Target, MafI family immunity protein from Actinomycetes (possibly one domain of it): MEPDYFMWVAAELRELASRLRGRLSDSAERLVEEYVSVNELGLALESLVDALAEAEQPVSADERATMLALANPMGLQDEVTRALAFCPLP
Starting binder, a 91-residue minibinder: MTAEEIYYRARERISKLPGAEAFFEKYGPEEHFSHEPGSVLRYILKAYKELGDEEVGELIREAYDLAELERVREGLERVLEKYGVKLEDLR

Computed backbone of the complex, before any changes:
Amino acid sequence: MEPDYFMWVAAELRELASRLRGRLSDSAERLVEEYVSVNELGLALESLVDALAEAEQPVSADERATMLALANPMGLQDEVTRALAFCPLP
Amino acid sequence: MTAEEIYYRARERISKLPGAEAFFEKYGPEEHFSHEPGSVLRYILKAYKELGDEEVGELIREAYDLAELERVREGLERVLEKYGVKLEDLR
Repeated sequence: MEPDYFMWVAAELRELASRLRGRLSDSAERLVEEYVSVNELGLALESLVDALAEAEQPVSADERATMLALANPMGLQDEVTRALAFCPLP
Repeated sequence: MTAEEIYYRARERISKLPGAEAFFEKYGPEEHFSHEPGSVLRYILKAYKELGDEEVGELIREAYDLAELERVREGLERVLEKYGVKLEDLR
């Protein structure tokens, strides 16, 4: 059960990073993948949203919902919400 | 110690502090990730910033010391920086 949950979160983070290709720098993409590969899923999500916020990249409502759903079990709701405040809607 | 042991020690210490009830209501248990040093460090860091206890601060350092990979340590340092906490100030 728990290993399946971690695998699911990792897969969702990789899929999310893929969808954001072009909105993340190459170094941000690599950093996210490095954190996922070592099971630091919270650092991965935080790095991903921080990169979007720093670049003020547009983030759709559906993408925000996904990020927040991943954030909740990791205790990152506030951090993700704060980062997304810098991101416009497309 | 393991990340999980540090997590439960932190919760025990927090439970004895003024404001613990409100803290526990705001930041629920992170059961899925209590074995992950980054998750544990972030939880304790929130407690340290809200409750200000020296023993809670020492547990942040212990969680940080569990991270063996340099890129993980770098990530944890960024988290600490976001909260305005310097590792050198923790014992």

The site is a mostly helical face of the target. Y5, F6, L41, P73 and M74 form a greasy, partly aromatic area, while E34, E40, E46, D50, D78 and E79 make much of the rest acidic. In the starting design, the binder's F33 sits against Y5, F6, L41 and M74, with H32 beside it on Y5. E36 lies near N39 and E40. R42 and K82 form salt bridges with E46, K82 also pairs with D50, and K46 pairs with E79. R71 pairs with E34, V72 rests on E40, and L76 meets L43.

The structures and the binding outcomes here are all computer estimates drawn from modelled interfaces; none has been measured. Each design is compared with the template, meaning the best design so far, and mutations are always in the binder.

Design 1: Y27R, F33N, L69Y, G75A

Against the target, the variant carrying Y27R, F33N, L69Y and G75A is predicted to perform far worse than the template, which stays the starting design. F33 touches the target's Y5, F6, L41 and M74; N33 keeps only M74 and adds P73. Y69 still meets V38, A75 now touches Y35 and L43, and R27, like Y27, has no steady contact. R71 loses its backbone H-bond to Y35. A small polar side chain probably suits the greasy area poorly, but the four mutations can't be separated.

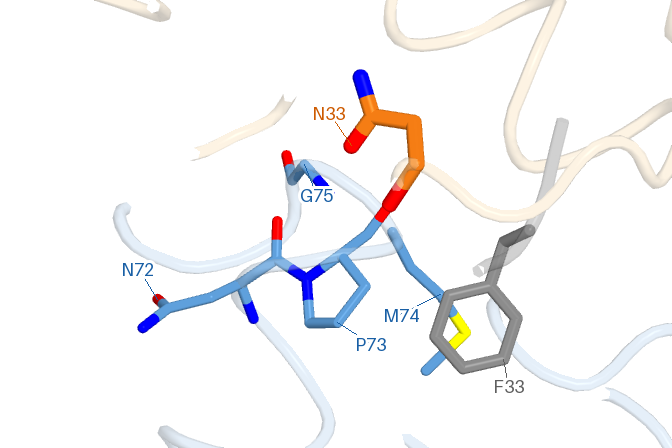
Close-up of F33N, with the old binder laid onto the new pose, the old side chain in gray, the new one in orange, and the target's N72, P73, M74 and G75 in blue. Here and below, any dashes link polar atoms that lie close in one sampled model; the text counts only contacts that most of the models share.

Design 2: R42A

R42A on this binder: it is predicted to bind the target much more loosely, so R42 stays in the template. In helix 3, R42 forms a salt bridge with the target's E46 and lies against L76. With A42, the model finds no placement it can trust. Alanine has no charge and little reach, which likely costs the binder its hold on E46.

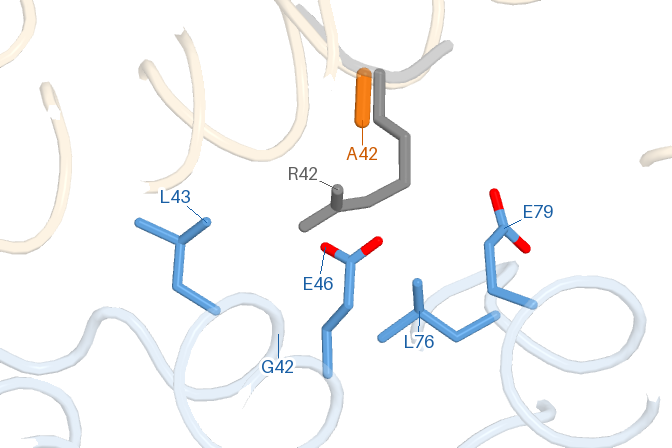
Close-up of R42A, with the variant laid onto the earlier design's pose and the target's G42, L43, E46, L76 and E79 shown.

Design 3: G75I

G75I and binding to the target: the predicted direction is steeply downward, and the template keeps G75. This helix 5 glycine makes only slight contact with the target's Y35 and L43. I75 leaves the model without a dependable pose, so there are no new contacts to read. A likely reason is size: isoleucine puts a bulky side chain where there was none.

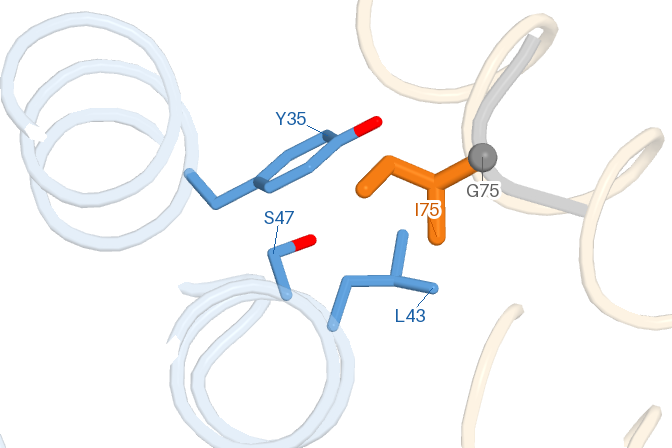
Close-up of G75I, with the variant laid onto the earlier design's pose and the target's Y35, L43 and S47 shown.

Design 4: E36Q

Against the target, the E36Q variant is predicted to perform better than the template, and Q36 is carried forward. E36, in a loop, touches the target's N39 and E40 and H-bonds to the backbone of L41, but its negative charge sits close to that of E40. Q36 still touches N39 and E40, without the listed H-bond. Elsewhere, H32 gains contact with P73 and R71 loses some contact with E34. Removing the like charge beside E40 probably helps.

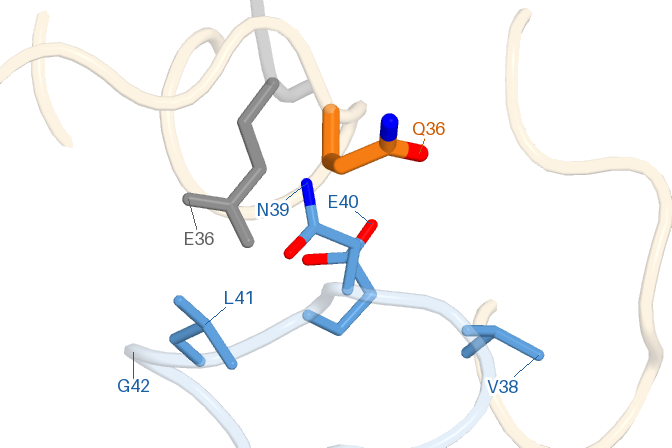
Close-up of E36Q, with the target's V38, N39, E40, L41 and G42 shown.

Design 5: K46G

K46G on this binder: the prediction is much looser binding, and K46 stays. The lysine, in helix 3, forms a salt bridge with the target's E79 and H-bonds to the backbone of G75. G46 has no side chain to do either and makes no steady contact. R42 picks up a salt bridge with E79, but that apparently doesn't make up for the loss.

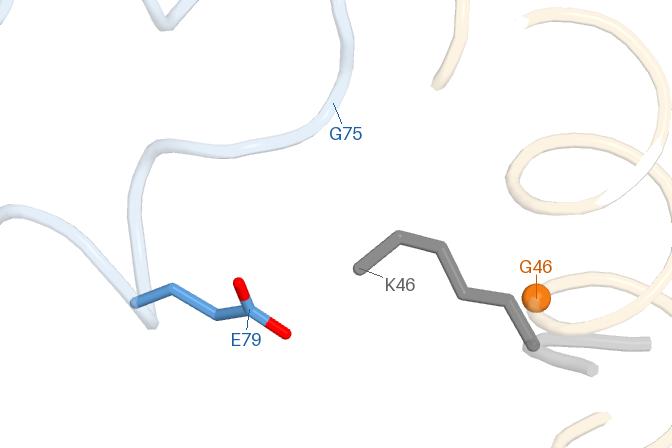
Close-up of K46G, with the target's G75 and E79 shown.

Design 6: F33L, Q36Y, K46Y, V72F

F33L, Q36Y, K46Y and V72F together, and binding to the target: the predicted direction is far downward, so none is kept. In the template, F33 now has no steady contact, Q36 touches the target's N39 and E40, K46 holds E79 and the backbone of G75, and V72 rests on E40. The variant has no reliable pose, so its contacts can't say which mutation does the harm. Losing the lysine's charge near E79 is one plausible contributor.

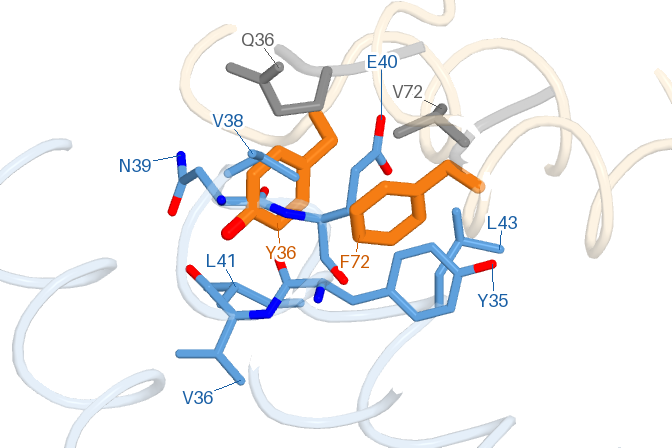
Close-up of Q36Y and V72F, with the variant laid onto the earlier design's pose and the target's Y35, V36, V38, N39, E40, L41 and L43 shown.

Design 7: H32Y

Against the target, the H32Y variant is predicted to perform far worse than the template, and H32 remains. This loop histidine touches the target's Y5 and P73. Y32 is also aromatic and polar, yet the model can't place the variant with confidence. Tyrosine's larger size may be the problem, though no contacts are available to confirm it.

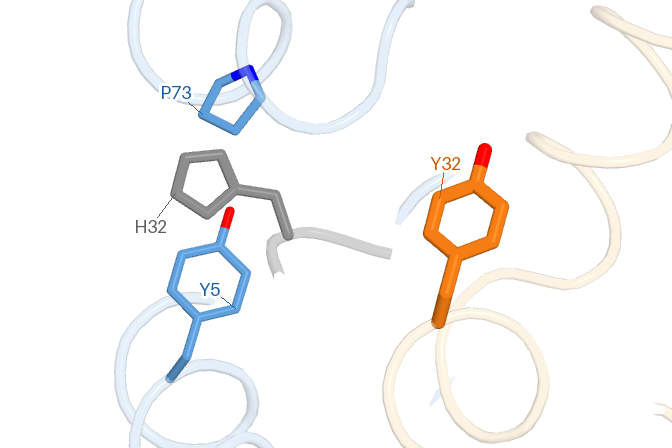
Close-up of H32Y, with the variant laid onto the earlier design's pose and the target's Y5 and P73 shown.

Design 8: H32K, Q36N, K82H, Y83E

H32K, Q36N, K82H and Y83E on this binder: together they are predicted to bind the target far more loosely, and the template is unchanged. K32 touches the target's Y5 and F6 instead of Y5 and P73. N36 H-bonds to the backbone of N39, and R42 newly touches G42. At the other end, H82 makes none of K82's contacts with E46 and D50, while E83 replaces Y83's H-bond to E79 with a like charge. Losing a positive charge and adding a negative one beside acidic residues likely hurts, but the shares of the four are unknown.

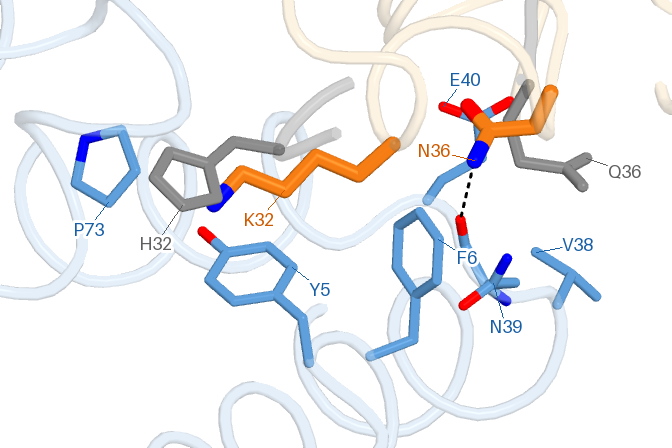
Close-up of H32K and Q36N, with the target's Y5, F6, V38, N39, E40 and P73 shown.

Design 9: V72F

V72F and binding to the target: the predicted direction is strongly downward, and V72 stays. The valine, in helix 5, rests against the target's E40. F72 gives no trustworthy pose. Phenylalanine is much larger, so crowding is a reasonable inference, but the contacts can't show it.

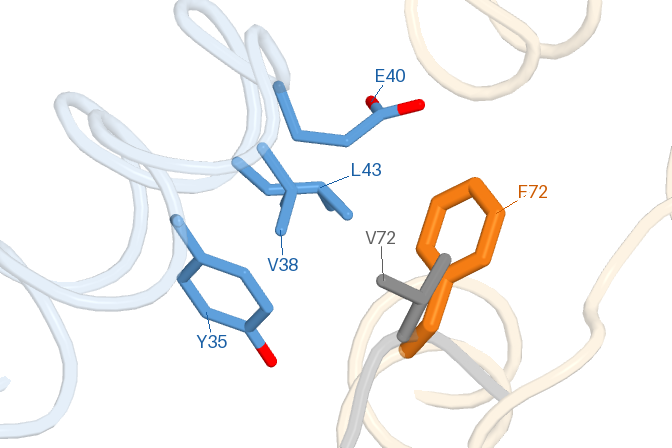
Close-up of V72F, with the target's Y35, V38, E40 and L43 shown.

Design 10: H32A

Against the target, the H32A variant is predicted to perform far worse than the template, which keeps H32. A32 loses the contacts with the target's Y5 and P73, and the whole pose shifts. K26 now touches Y5, Y27 touches F6, and H35 gains a backbone H-bond to N39, while R71 loses its contacts with L31 and Y35 and its backbone H-bond to Y35. Alanine is probably too small to replace the histidine ring.

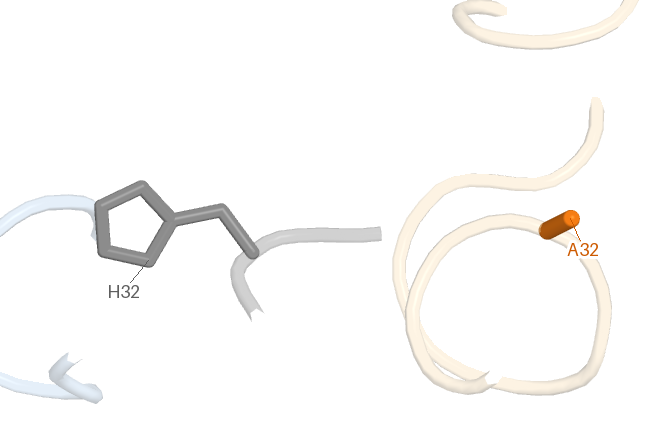
Close-up of H32A, with the old binder laid onto the new pose and no target residue close enough to be drawn.

Design 11: H32V, G38L, L69A, K82M

H32V, G38L, L69A and K82M on this binder: the set is predicted to bind much more loosely, and none is carried forward. In the template, H32 touches the target's Y5 and P73, G38 makes a backbone H-bond to E40, L69 meets V38, and K82 pairs with E46 and D50. The variant has no dependable pose. K82M removes a positive charge facing two acids, a likely cost, but the cause can't be pinned to one mutation.

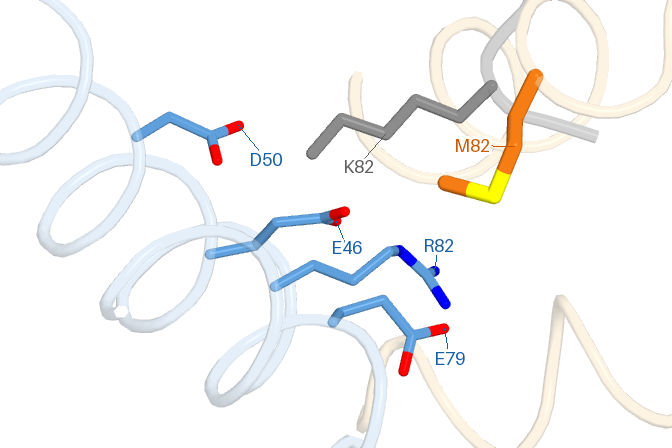
Close-up of K82M, with the variant laid onto the earlier design's pose and the target's E46, D50, E79 and R82 shown.

Design 12: F33Y, S39V, R42N, R71V

F33Y, S39V, R42N and R71V, and binding to the target: the predicted direction is upward, and all four join Q36 in the template. Y33 H-bonds to the target's Y5 and touches Y5, F6, L41, P73 and M74, where F33 had no steady contact. V39 grazes G42 and M74. N42 swaps a salt bridge with E46 for an H-bond and still touches L76. V71 gives up the salt bridge with E34 but keeps its backbone H-bond to Y35.

Nearby, Y27 gains an H-bond to D78, P29 meets M74, and E30 pairs backbone to backbone with P73. H32 loses P73, and K82 keeps only its salt bridges. Tyrosine, both aromatic and polar, seems to suit this area, though the gain belongs to the set.

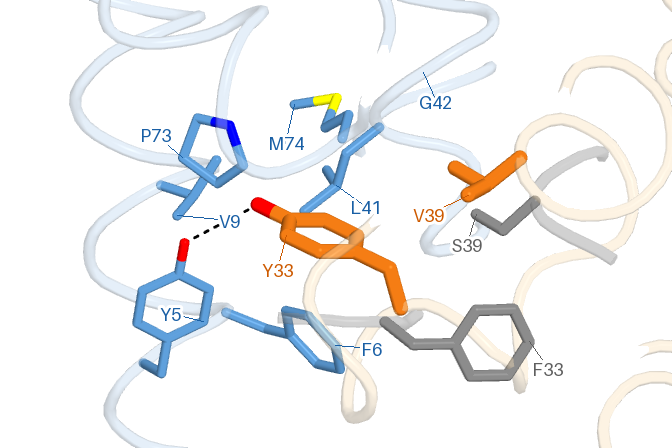
Close-up of F33Y and S39V, with the target's Y5, F6, V9, L41, G42, P73 and M74 shown.

Design 13: Y83L

Against the target, the Y83L variant is predicted to perform worse than the template, so Y83 stays. Y83, in helix 5, H-bonds to the target's E79; L83 only grazes it. The H-bonds from Y27 to D78 and from N42 to E46 disappear too. Leucine's side chain can't H-bond, which probably makes it a poor partner for an acid.

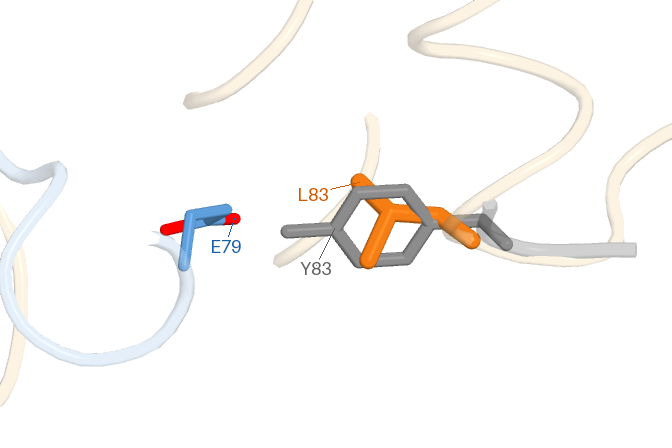
Close-up of Y83L, with the target's E79 shown.

Design 14: H32L

H32L on this binder: the prediction is far looser binding, and H32 is kept. In the current template, H32 touches the target's Y5 and F6. L32 makes no steady contact, and the neighboring loop loosens as well: P29 leaves M74, and E30 loses its contact and backbone pairing with P73. Leucine is greasy but neither aromatic nor polar, so it may not replace what histidine offers here.

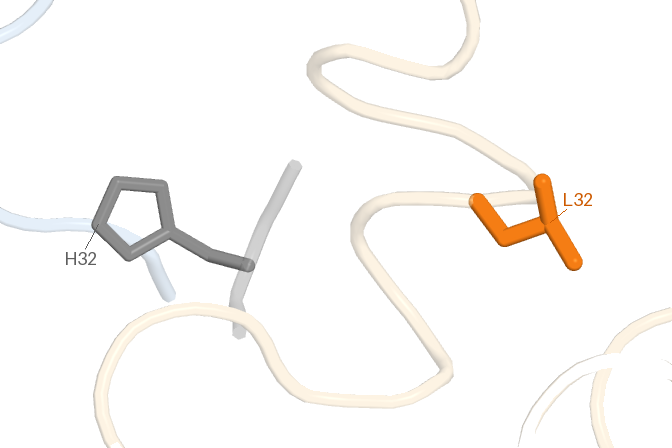
Close-up of H32L, with the old binder laid onto the new pose and no target residue close enough to be drawn.

Design 15: E30Q, Y33D, V72E, V79A

E30Q, Y33D, V72E and V79A together, and binding to the target: the predicted direction is far downward, and the template stands. It has E30 paired with the target's P73, Y33 across Y5, F6, L41, P73 and M74, V72 on E40, and V79 lightly against L43 and E46. The variant yields no pose worth reading. Y33D puts a charge in a greasy area and V72E sets one acid beside another, so both are suspects, but neither is isolated.

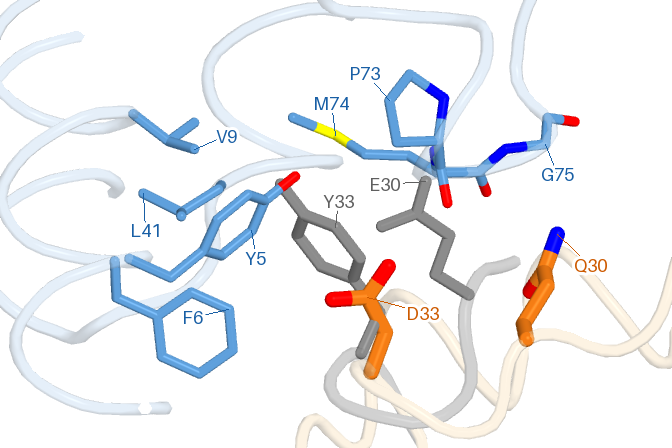
Close-up of Y33D and E30Q, with the variant laid onto the earlier design's pose and the target's Y5, F6, V9, L41, P73, M74 and G75 shown.

Design 16: Y33N

Against the target, the Y33N variant is predicted to perform worse than the template, and Y33 stays. N33 keeps only M74 of the tyrosine's five target neighbors and loses the H-bond to Y5. P29 and E30 also lose their contacts with M74 and P73. Q36 reaches F6 and V39 settles on M74, which doesn't appear to be enough. Asparagine is polar but lacks the broad aromatic ring, the likely reason for the drop.

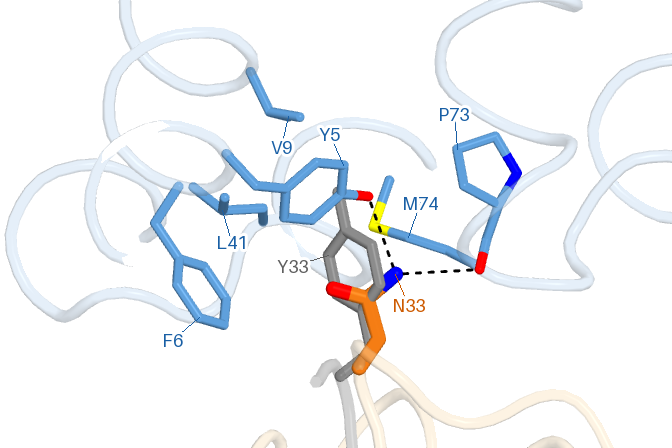
Close-up of Y33N, with the target's Y5, F6, V9, L41, P73 and M74 shown.

Design 17: G28D, L69V, K82A, Y83K

G28D, L69V, K82A and Y83K on this binder: the set is predicted to bind about as tightly as the template, which is left as it was. D28 loses a slight contact with the target's G75, V69 no longer reaches V38, and A82 gives up the salt bridges with E46 and D50. In return, K83 forms a salt bridge with E79, despite the like charge of the target's R82 nearby. Y27 also touches D78, and K46 touches E79. The new charge pair may offset the lost ones.

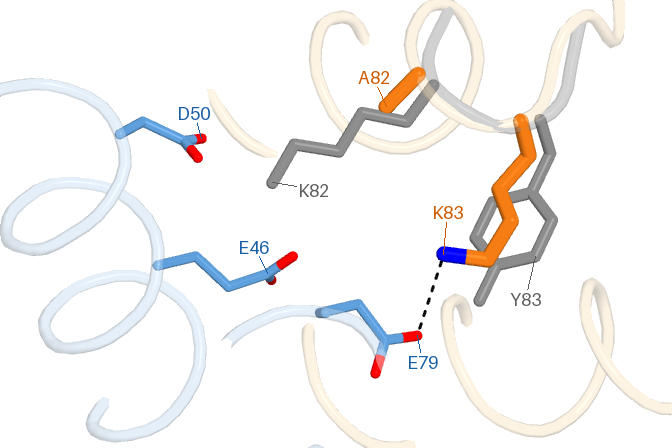
Close-up of Y83K and K82A, with the target's E46, D50 and E79 shown.

Design 18: H32M, Q36Y, N42K, G75V

H32M, Q36Y, N42K and G75V together, and binding to the target: the predicted direction is steeply downward, and none is adopted. In the template, H32 touches the target's Y5 and F6, Q36 H-bonds to the backbone of N39 and L41, N42 H-bonds to E46, and G75 makes a backbone H-bond to Y35. The variant has no reliable pose. Added bulk at 36 and 75 may contribute, but the mutations can't be told apart.

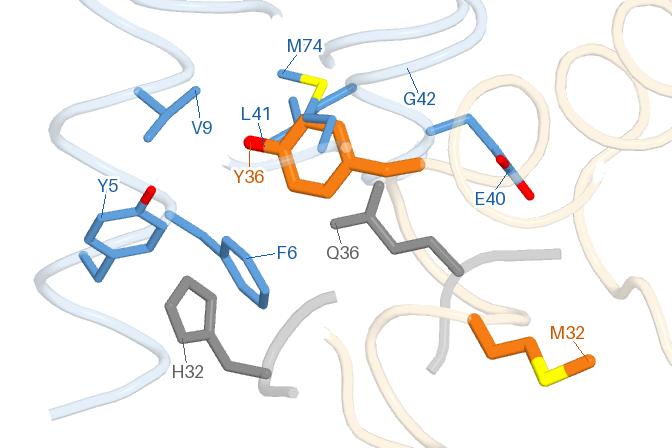
Close-up of Q36Y and H32M, with the variant laid onto the earlier design's pose and the target's Y5, F6, V9, E40, L41, G42 and M74 shown.

What this target wants

The best design is the template from Design 12, the starting binder with F33Y, E36Q, S39V, R42N and R71V. It is predicted to bind far better than the start, through a confidently modelled interface.

Final binder: MTAEEIYYRARERISKLPGAEAFFEKYGPEEHYSHQPGVVLNYILKAYKELGDEEVGELIREAYDLAELEVVREGLERVLEKYGVKLEDLR

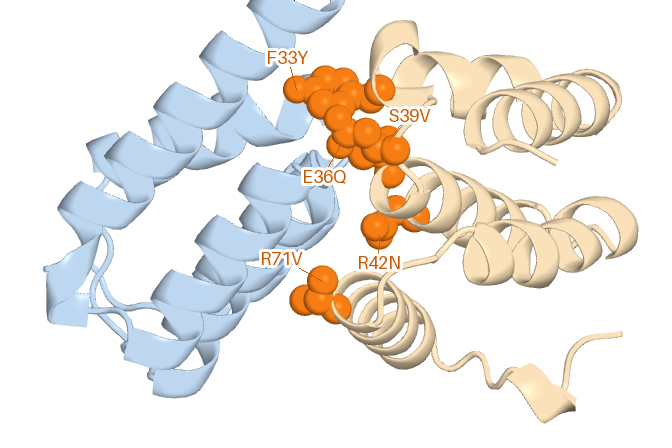
The whole final complex, with the target in pale blue, the binder in pale orange, and the side chains that differ from the start as orange spheres.

The predictions favor a binder that meets the greasy area around Y5, F6, L41, P73 and M74 with an aromatic residue that is also polar. Y33 does this, and N33 is weaker when tested alone. Next to it, H32 is the least replaceable position: tyrosine, alanine and leucine each fail alone, and lysine, valine and methionine fail within sets.

Near E40, they favor a neutral, polar side chain at 36. Glutamine beats glutamate, while asparagine and tyrosine appear only in sets that fail. V72 should stay modest in size, since phenylalanine does badly alone.

Along the target's acidic stretch, K46 earns its place through E79 and the backbone of G75, and glycine there is costly. Position 42 should reach E46 and L76. Arginine and asparagine both do, alanine fails, and lysine is unproven. Y83 needs a side chain that can bond with E79: leucine is worse, and lysine is tolerated within a set. K82's salt bridges look useful but not essential, since K82A appears in the set that matches the template.

G75 should stay small. Isoleucine fails alone, and alanine and valine fail only in company. L69 looks more forgiving, because losing its contact with V38 comes at no clear cost in the matching set.

What to avoid, on these predictions, is bulk at 72 and 75, negative charge facing the target's acids, and any casual change at H32.